Target, an ArsR-family transcriptional regulator from Litoreibacter: MKTFDDSTLTLVQAASAYAALGSEQRLSLLRTLTRAGDKGMNIGALGEATGLSGANLTHHLKILAHAGLIKQTRQGRSTICAMADYATFKRLNDFLLAECCADLEGHEHG

Starting design, a 66-residue minibinder: SKEKEEFLDKKRKHGQLAKMLKAMIAAYAADGSPEAAKAYEDTRGILAAIDFLFEMFRDHYIRENQ

The site is a largely helical, nonpolar surface that includes target Tyr18, Leu21, Leu27, Tyr86, Phe89, Leu96 and Leu97, with charged residues such as Arg31, Lys90 and Asp94 alongside. The binder lays its second helix across this surface, while its first helix meets the stretch from target Lys90 to Cys101. All structures and binding outcomes described here are computational estimates, and none has been measured.

The first step introduces Phe52Gln into the starting design, replacing a ring in helix 2 that lies against target Leu21, Leu27, Leu30, Arg31 and Phe89. Computed binding goes down sharply, and no reliable bound arrangement emerges. A polar amide is probably a poor replacement for an aromatic ring among so many nonpolar side chains.

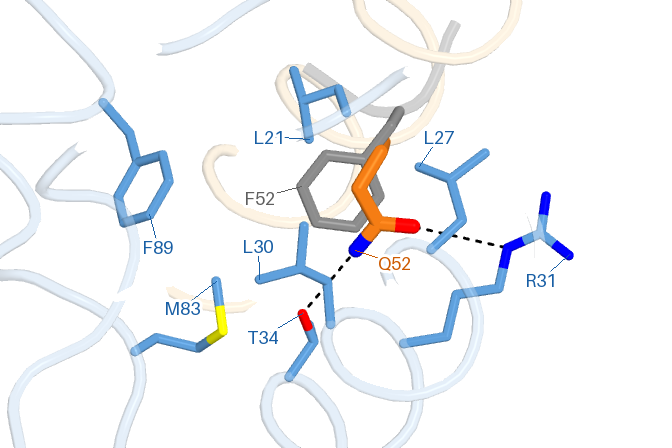
Phe52Gln, with the old side chain in gray, the new one in orange, and target residues including Leu21, Leu27, Leu30 and Phe89 in blue. Only one of the repeated predictions is pictured each time, with dashes for its possible hydrogen bonds; a bond that most other predictions lack is treated as absent in the text.

Step 2 is Ala48Phe/His60Phe, both in helix 2, where Ala48 grazes target Leu27 and His60 rests on target Tyr86. The pair is predicted to weaken binding. Phe48 reaches target Glu24 and Leu27, and Phe60 stays on Tyr86, but binder Ile50 loses its packing against target Leu96. Target Glu105 gains a salt bridge to binder Arg12 and a like-charged neighbor in binder Asp9. The loss cannot be assigned to either substitution.

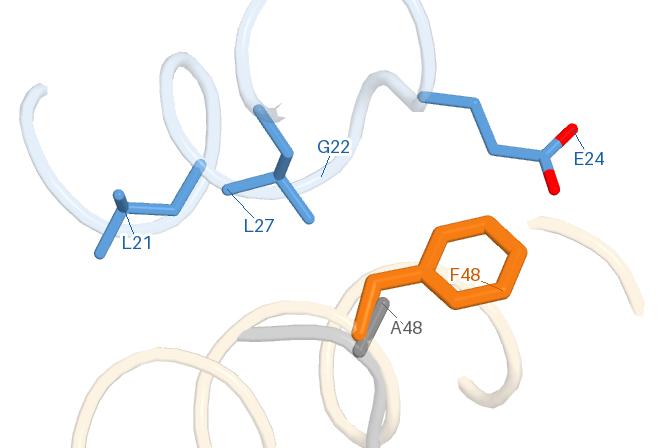
Ala48Phe beside target Leu21, Gly22, Glu24 and Leu27.

In step 3, His60Ile alone changes the residue facing target Tyr86. This variant underperforms the starting design in silico. Ile60 still meets Tyr86 and binder Phe57 gains packing nearby, but binder Glu6 loses its salt bridge to target Lys90, and binder Lys10 leaves target Leu97. The flat, polar imidazole may suit the tyrosine better than a branched aliphatic group does.

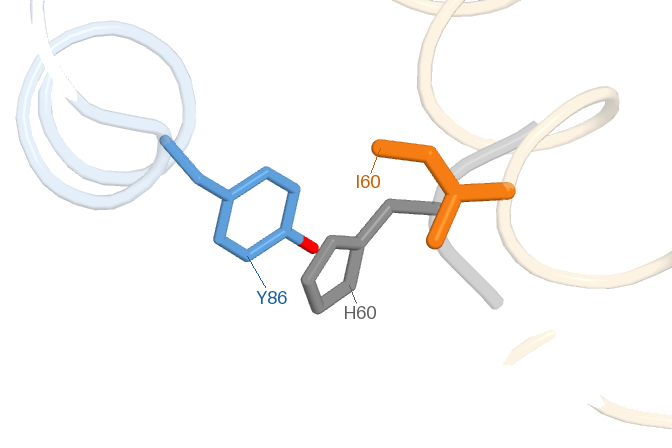
His60Ile next to target Tyr86.

Step 4, Ile46Val/Phe52Gln, shortens a helix 2 residue that has no stable target contact and again replaces the ring among the target leucines. The variant is predicted to bind far worse and cannot be placed on the target with confidence. Phe52Gln had this effect by itself, so little can be inferred about Val46.

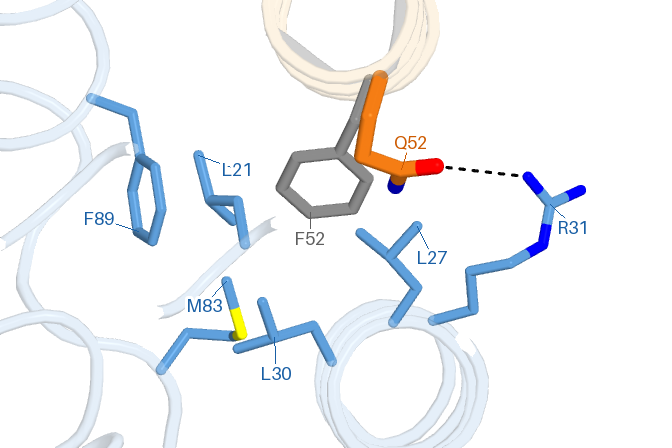
Phe52Gln among target Leu21, Leu27, Leu30, Arg31, Met83 and Phe89.

Step 5 makes Phe57Ile in helix 2, where the phenylalanine only brushes target Tyr86 and Asn93. Computed binding goes up, and this variant replaces the starting design as the current lead. Ile57 packs against both residues, suggesting that a compact, branched side chain fits here better than the ring. Binder Glu6 loses both its salt bridge to target Lys90 and its unfavorable proximity to target Asp94, and binder Ile50 loosens from target Leu96.

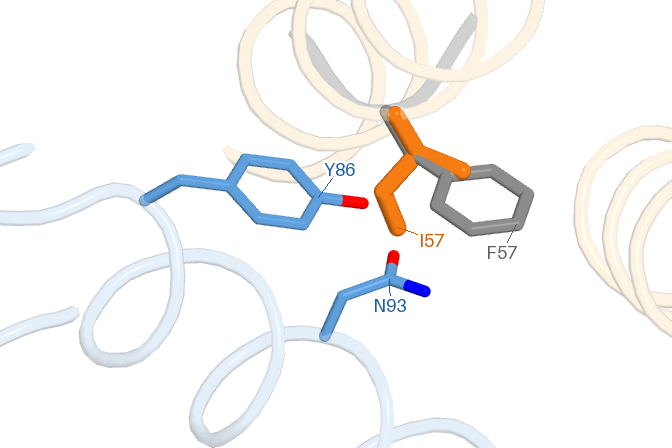
Phe57Ile with target Tyr86 and Asn93.

Step 6 adds Lys13Tyr/Phe52Val to the current lead. Lys13, in helix 1, lies along target Leu97 and Cys101, while Phe52 occupies the leucine-rich patch. The combination is expected to reduce affinity greatly, and it yields no dependable model of the complex. Valine is nonpolar but probably too short to replace the ring, although Tyr13 may also contribute.

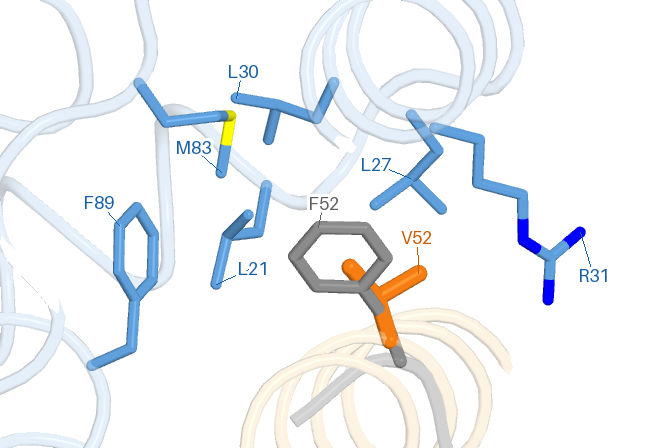
Phe52Val facing target Leu21, Leu27, Leu30, Arg31 and Phe89.

Step 7 is Lys10Phe/Ala48Asp. Lys10, in helix 1, forms a salt bridge with target Asp94, touches Leu97 and sits near the like-charged Lys90; Ala48 just reaches target Leu27. The variant is predicted to bind worse. Phe10 packs against target Asn93 and Leu97 but cannot keep the salt bridge, and Asp48 brings a negative charge close to target Glu24. Either electrostatic change could account for the decline.

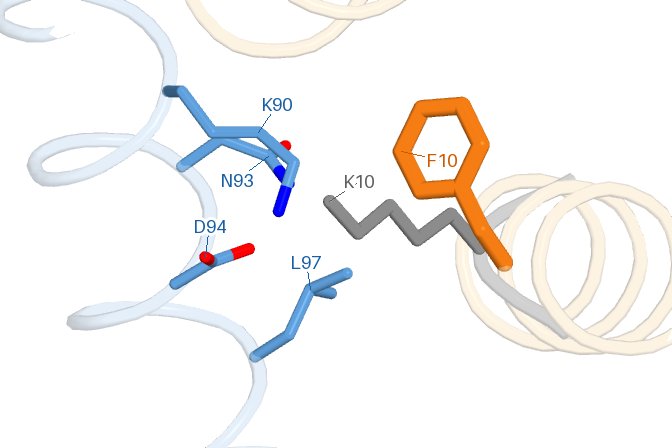
Lys10Phe near target Lys90, Asn93, Asp94 and Leu97.

In step 8, Met56Ile alters a helix 2 residue that contacts target Met83 and Phe89. Computed binding is essentially unchanged, and the current lead keeps its methionine. Ile56 retains Phe89 and exchanges Met83 for target Tyr86, apparently an even trade of nonpolar surface.

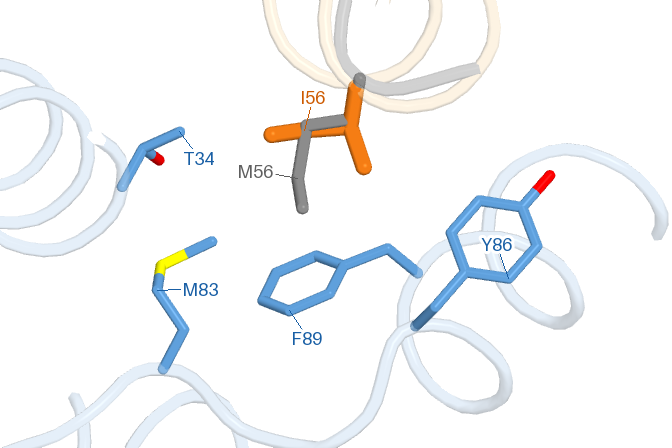
Met56Ile with target Thr34, Met83, Tyr86 and Phe89.

Step 9, Phe52Asp, puts a carboxylate where the ring meets the target leucines, Arg31 and Phe89. It is predicted to weaken binding severely, leaving no well-defined binding mode. Burying a short, charged side chain in this nonpolar patch is likely to cost more than any pairing with Arg31 could return.

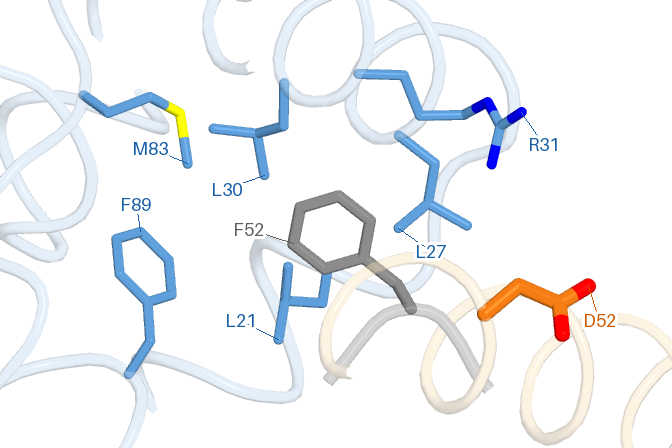
Phe52Asp among target Leu21, Leu27, Leu30, Arg31 and Phe89.

Step 10 makes Tyr28Leu, at a helix 1 position with no persistent contact with the target. Computed binding goes down. Leu28 also stays clear of the target, so the contacts do not explain the result; an effect on the binder's own fold is possible.

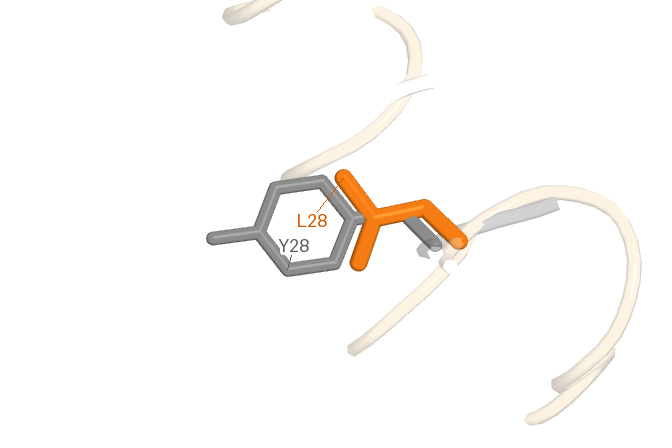
Tyr28Leu, with no target residue close enough to be drawn.

Step 11, Ala49Met/Phe52Ile, changes neighbors on one face of helix 2. Ala49 sits against target Tyr18 and Leu21, and Phe52 shares Leu21 as part of its broader patch. The pair underperforms by a wide margin in silico. Met49 keeps the alanine's partners, but Ile52 holds only target Leu27 and Arg31, and binder Leu53 loses Leu21. Isoleucine probably underfills the patch, and the longer methionine may also hold the helix away from it.

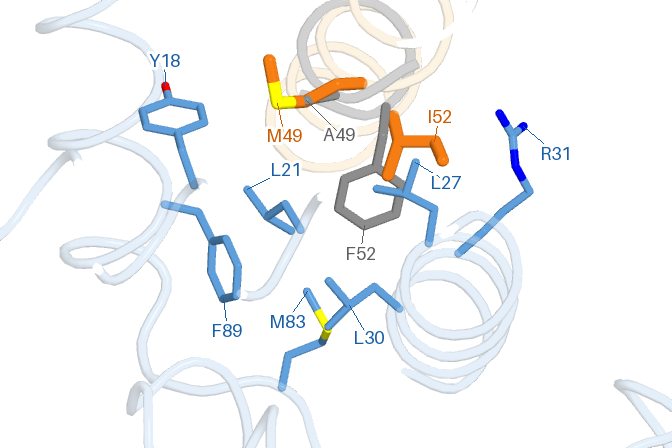
Ala49Met/Phe52Ile with target Tyr18, Leu21, Leu27, Arg31 and Phe89.

In step 12, Lys10His replaces the lysine that pairs with target Asp94 and leans on Leu97. The substitution is expected to reduce affinity. His10 forms a hydrogen bond to Asp94, but the salt bridge and the Leu97 contact are gone. Together with step 7, this suggests that a long, positively charged side chain is useful here despite the nearby target Lys90.

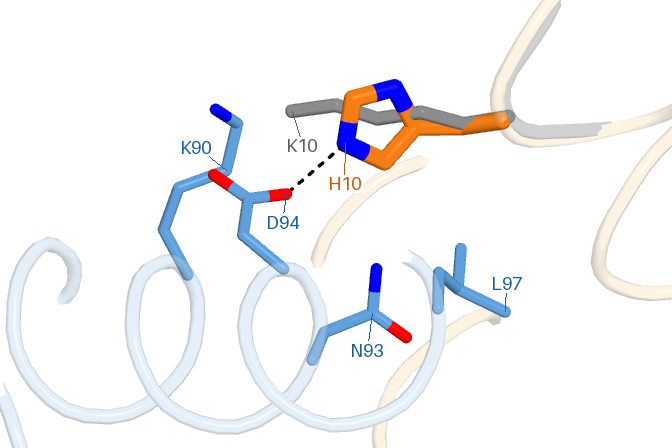
Lys10His beside target Lys90, Asn93, Asp94 and Leu97.

Step 13 is Ile50Leu/His60Ile. In the current lead, Ile50 makes only glancing contact with target Tyr18 and Leu96, and His60 lies on target Tyr86. The variant is predicted to bind worse. Leu50 packs against Leu96, Ile60 remains on Tyr86, and binder Met56 moves from target Met83 to Tyr86. His60Ile was unfavorable alone in step 3 and is the likelier cause, though the effect of Leu50 is not isolated.

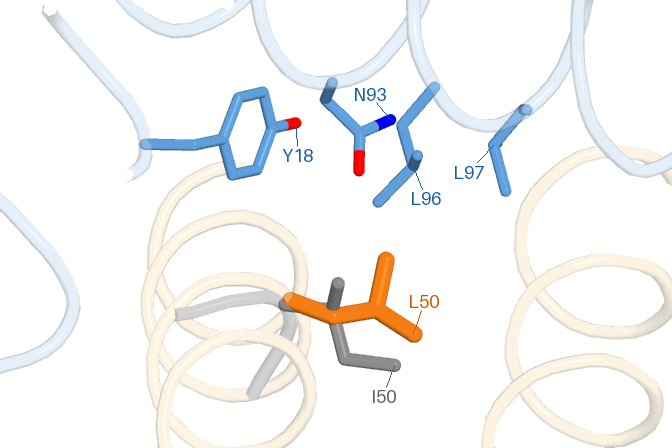
Ile50Leu near target Tyr18, Asn93, Leu96 and Leu97.

Step 14, Asp31Glu/Met56Ile, lengthens a helix 1 residue with no lasting target contact and replaces the methionine on target Met83 and Phe89. The variant performs about as well as the current lead in silico and is not carried forward. Ile56 again contacts target Tyr86 and Phe89, Glu31 stays off the interface, and binder Arg12 gains a salt bridge to target Glu105 without evident benefit.

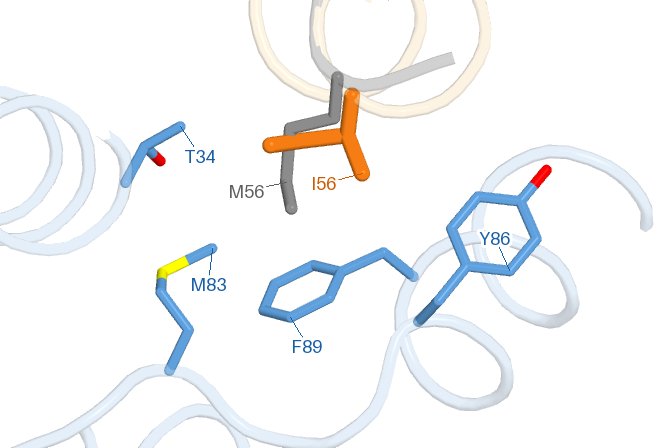
Met56Ile alongside target Thr34, Met83, Tyr86 and Phe89.

Step 15 introduces Ile46Leu/Ala48Leu in helix 2, where Ile46 has no consistent target partner and Ala48 skims target Leu27. The pair is predicted to strengthen binding, and both substitutions join Phe57Ile in the current lead. Leu46 now meets target Tyr18, Leu48 lies against target Glu24 and Leu27, and binder Arg44 forms a salt bridge with Glu24. The leucines plausibly widen the buried surface, but their separate contributions are unknown.

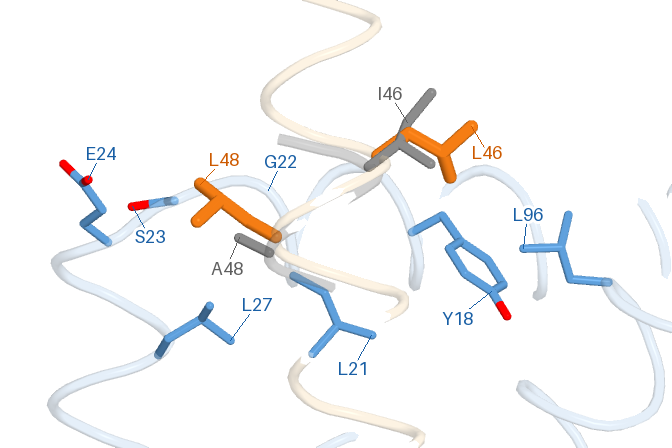
Ile46Leu/Ala48Leu with target Tyr18, Leu21, Glu24, Leu27 and Leu96.

Step 16 is Ile50Val/Leu53Tyr. Ile50 lightly touches target Tyr18 and Leu96, whereas Leu53, a turn further along helix 2, is surrounded by target Tyr18, Leu21, Phe89, Leu92 and Asn93. Computed binding goes down steeply, and the binder's placement becomes uncertain. A larger ring bearing a hydroxyl probably cannot fit the space that leucine fills, although Val50 may add to the loss.

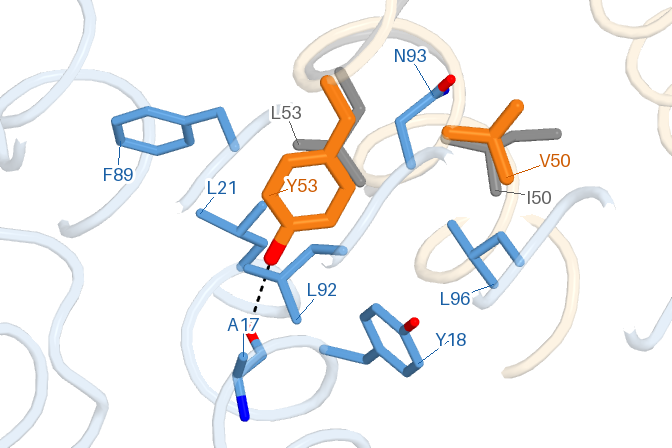
Ile50Val/Leu53Tyr among target Tyr18, Leu21, Phe89, Leu92, Asn93 and Leu96.

In step 17, Ala49Trp exchanges the methyl group against target Tyr18 and Leu21 for an indole. The variant is predicted to bind much worse. The binder shifts on the target, and Trp49 retains only Leu21. Binder Phe52 loses Leu21, binder Leu17 loses target Leu96, and a salt bridge from binder Lys13 to target Glu105 breaks. The bulky ring appears to disturb the seating of both helices.

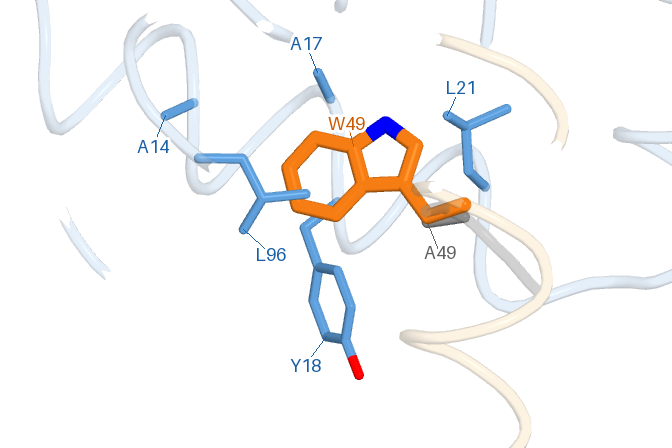
Ala49Trp beside target Ala14, Ala17, Tyr18, Leu21 and Leu96.

Step 18, Arg44Pro/Ala49Leu, replaces the arginine paired with target Glu24 and the alanine facing target Tyr18 and Leu21. The combination is expected to reduce affinity markedly, and no credible complex is obtained. Proline cannot form the salt bridge and may distort helix 2, while leucine may crowd position 49; these effects cannot be separated.

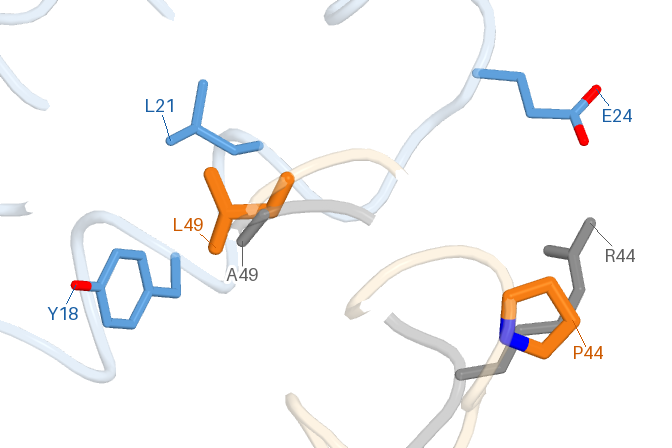
Arg44Pro/Ala49Leu with target Tyr18, Leu21 and Glu24.

The best design of the series is the Ile46Leu/Ala48Leu/Phe57Ile variant from step 15, which has a confidently modelled interface and far outperforms the starting design in silico.

Its sequence: SKEKEEFLDKKRKHGQLAKMLKAMIAAYAADGSPEAAKAYEDTRGLLLAIDFLFEMIRDHYIRENQ

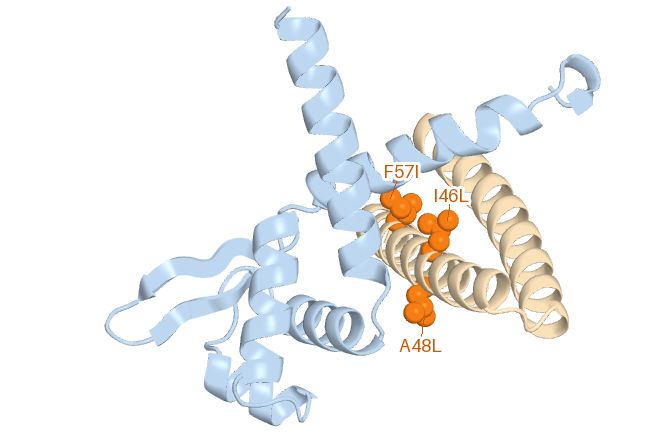
The whole final complex, with the target in pale blue, the binder in pale orange and the Ile46Leu/Ala48Leu/Phe57Ile side chains as orange spheres.

Against this target, the predictions favor a closely fitted nonpolar face on binder helix 2. At its center are an aromatic Phe52 for the patch around target Leu21, Leu27 and Leu30, an aliphatic Leu53 reaching target Tyr18 and Phe89, and a small Ala49 that probably lets the helix approach closely. Around these, medium aliphatic side chains are favored: isoleucine at binder position 57, and leucines at 46 and 48, assessed as a pair. Position 56 accepts methionine or isoleucine, while histidine remains preferred at 60. Helix 1 covers target Leu96 to Cys101 through binder Lys13 and Leu17. Complementary charges complete the modelled interface, with binder Lys10, Lys13, Arg44 and Glu55 pairing with target Asp94, Glu105, Glu24 and Arg31, respectively.

The predictions argue most strongly against polar or charged residues at binder position 52 and a bulky ring at 49, and they also disfavor the tested replacements of binder Lys10 and Tyr28. Smaller aliphatic residues at 52, methionine or leucine at 49, tyrosine at 53, aspartate at 48 and proline at 44 appear only in double substitutions, all with lower computed binding, and are best avoided on that more limited evidence.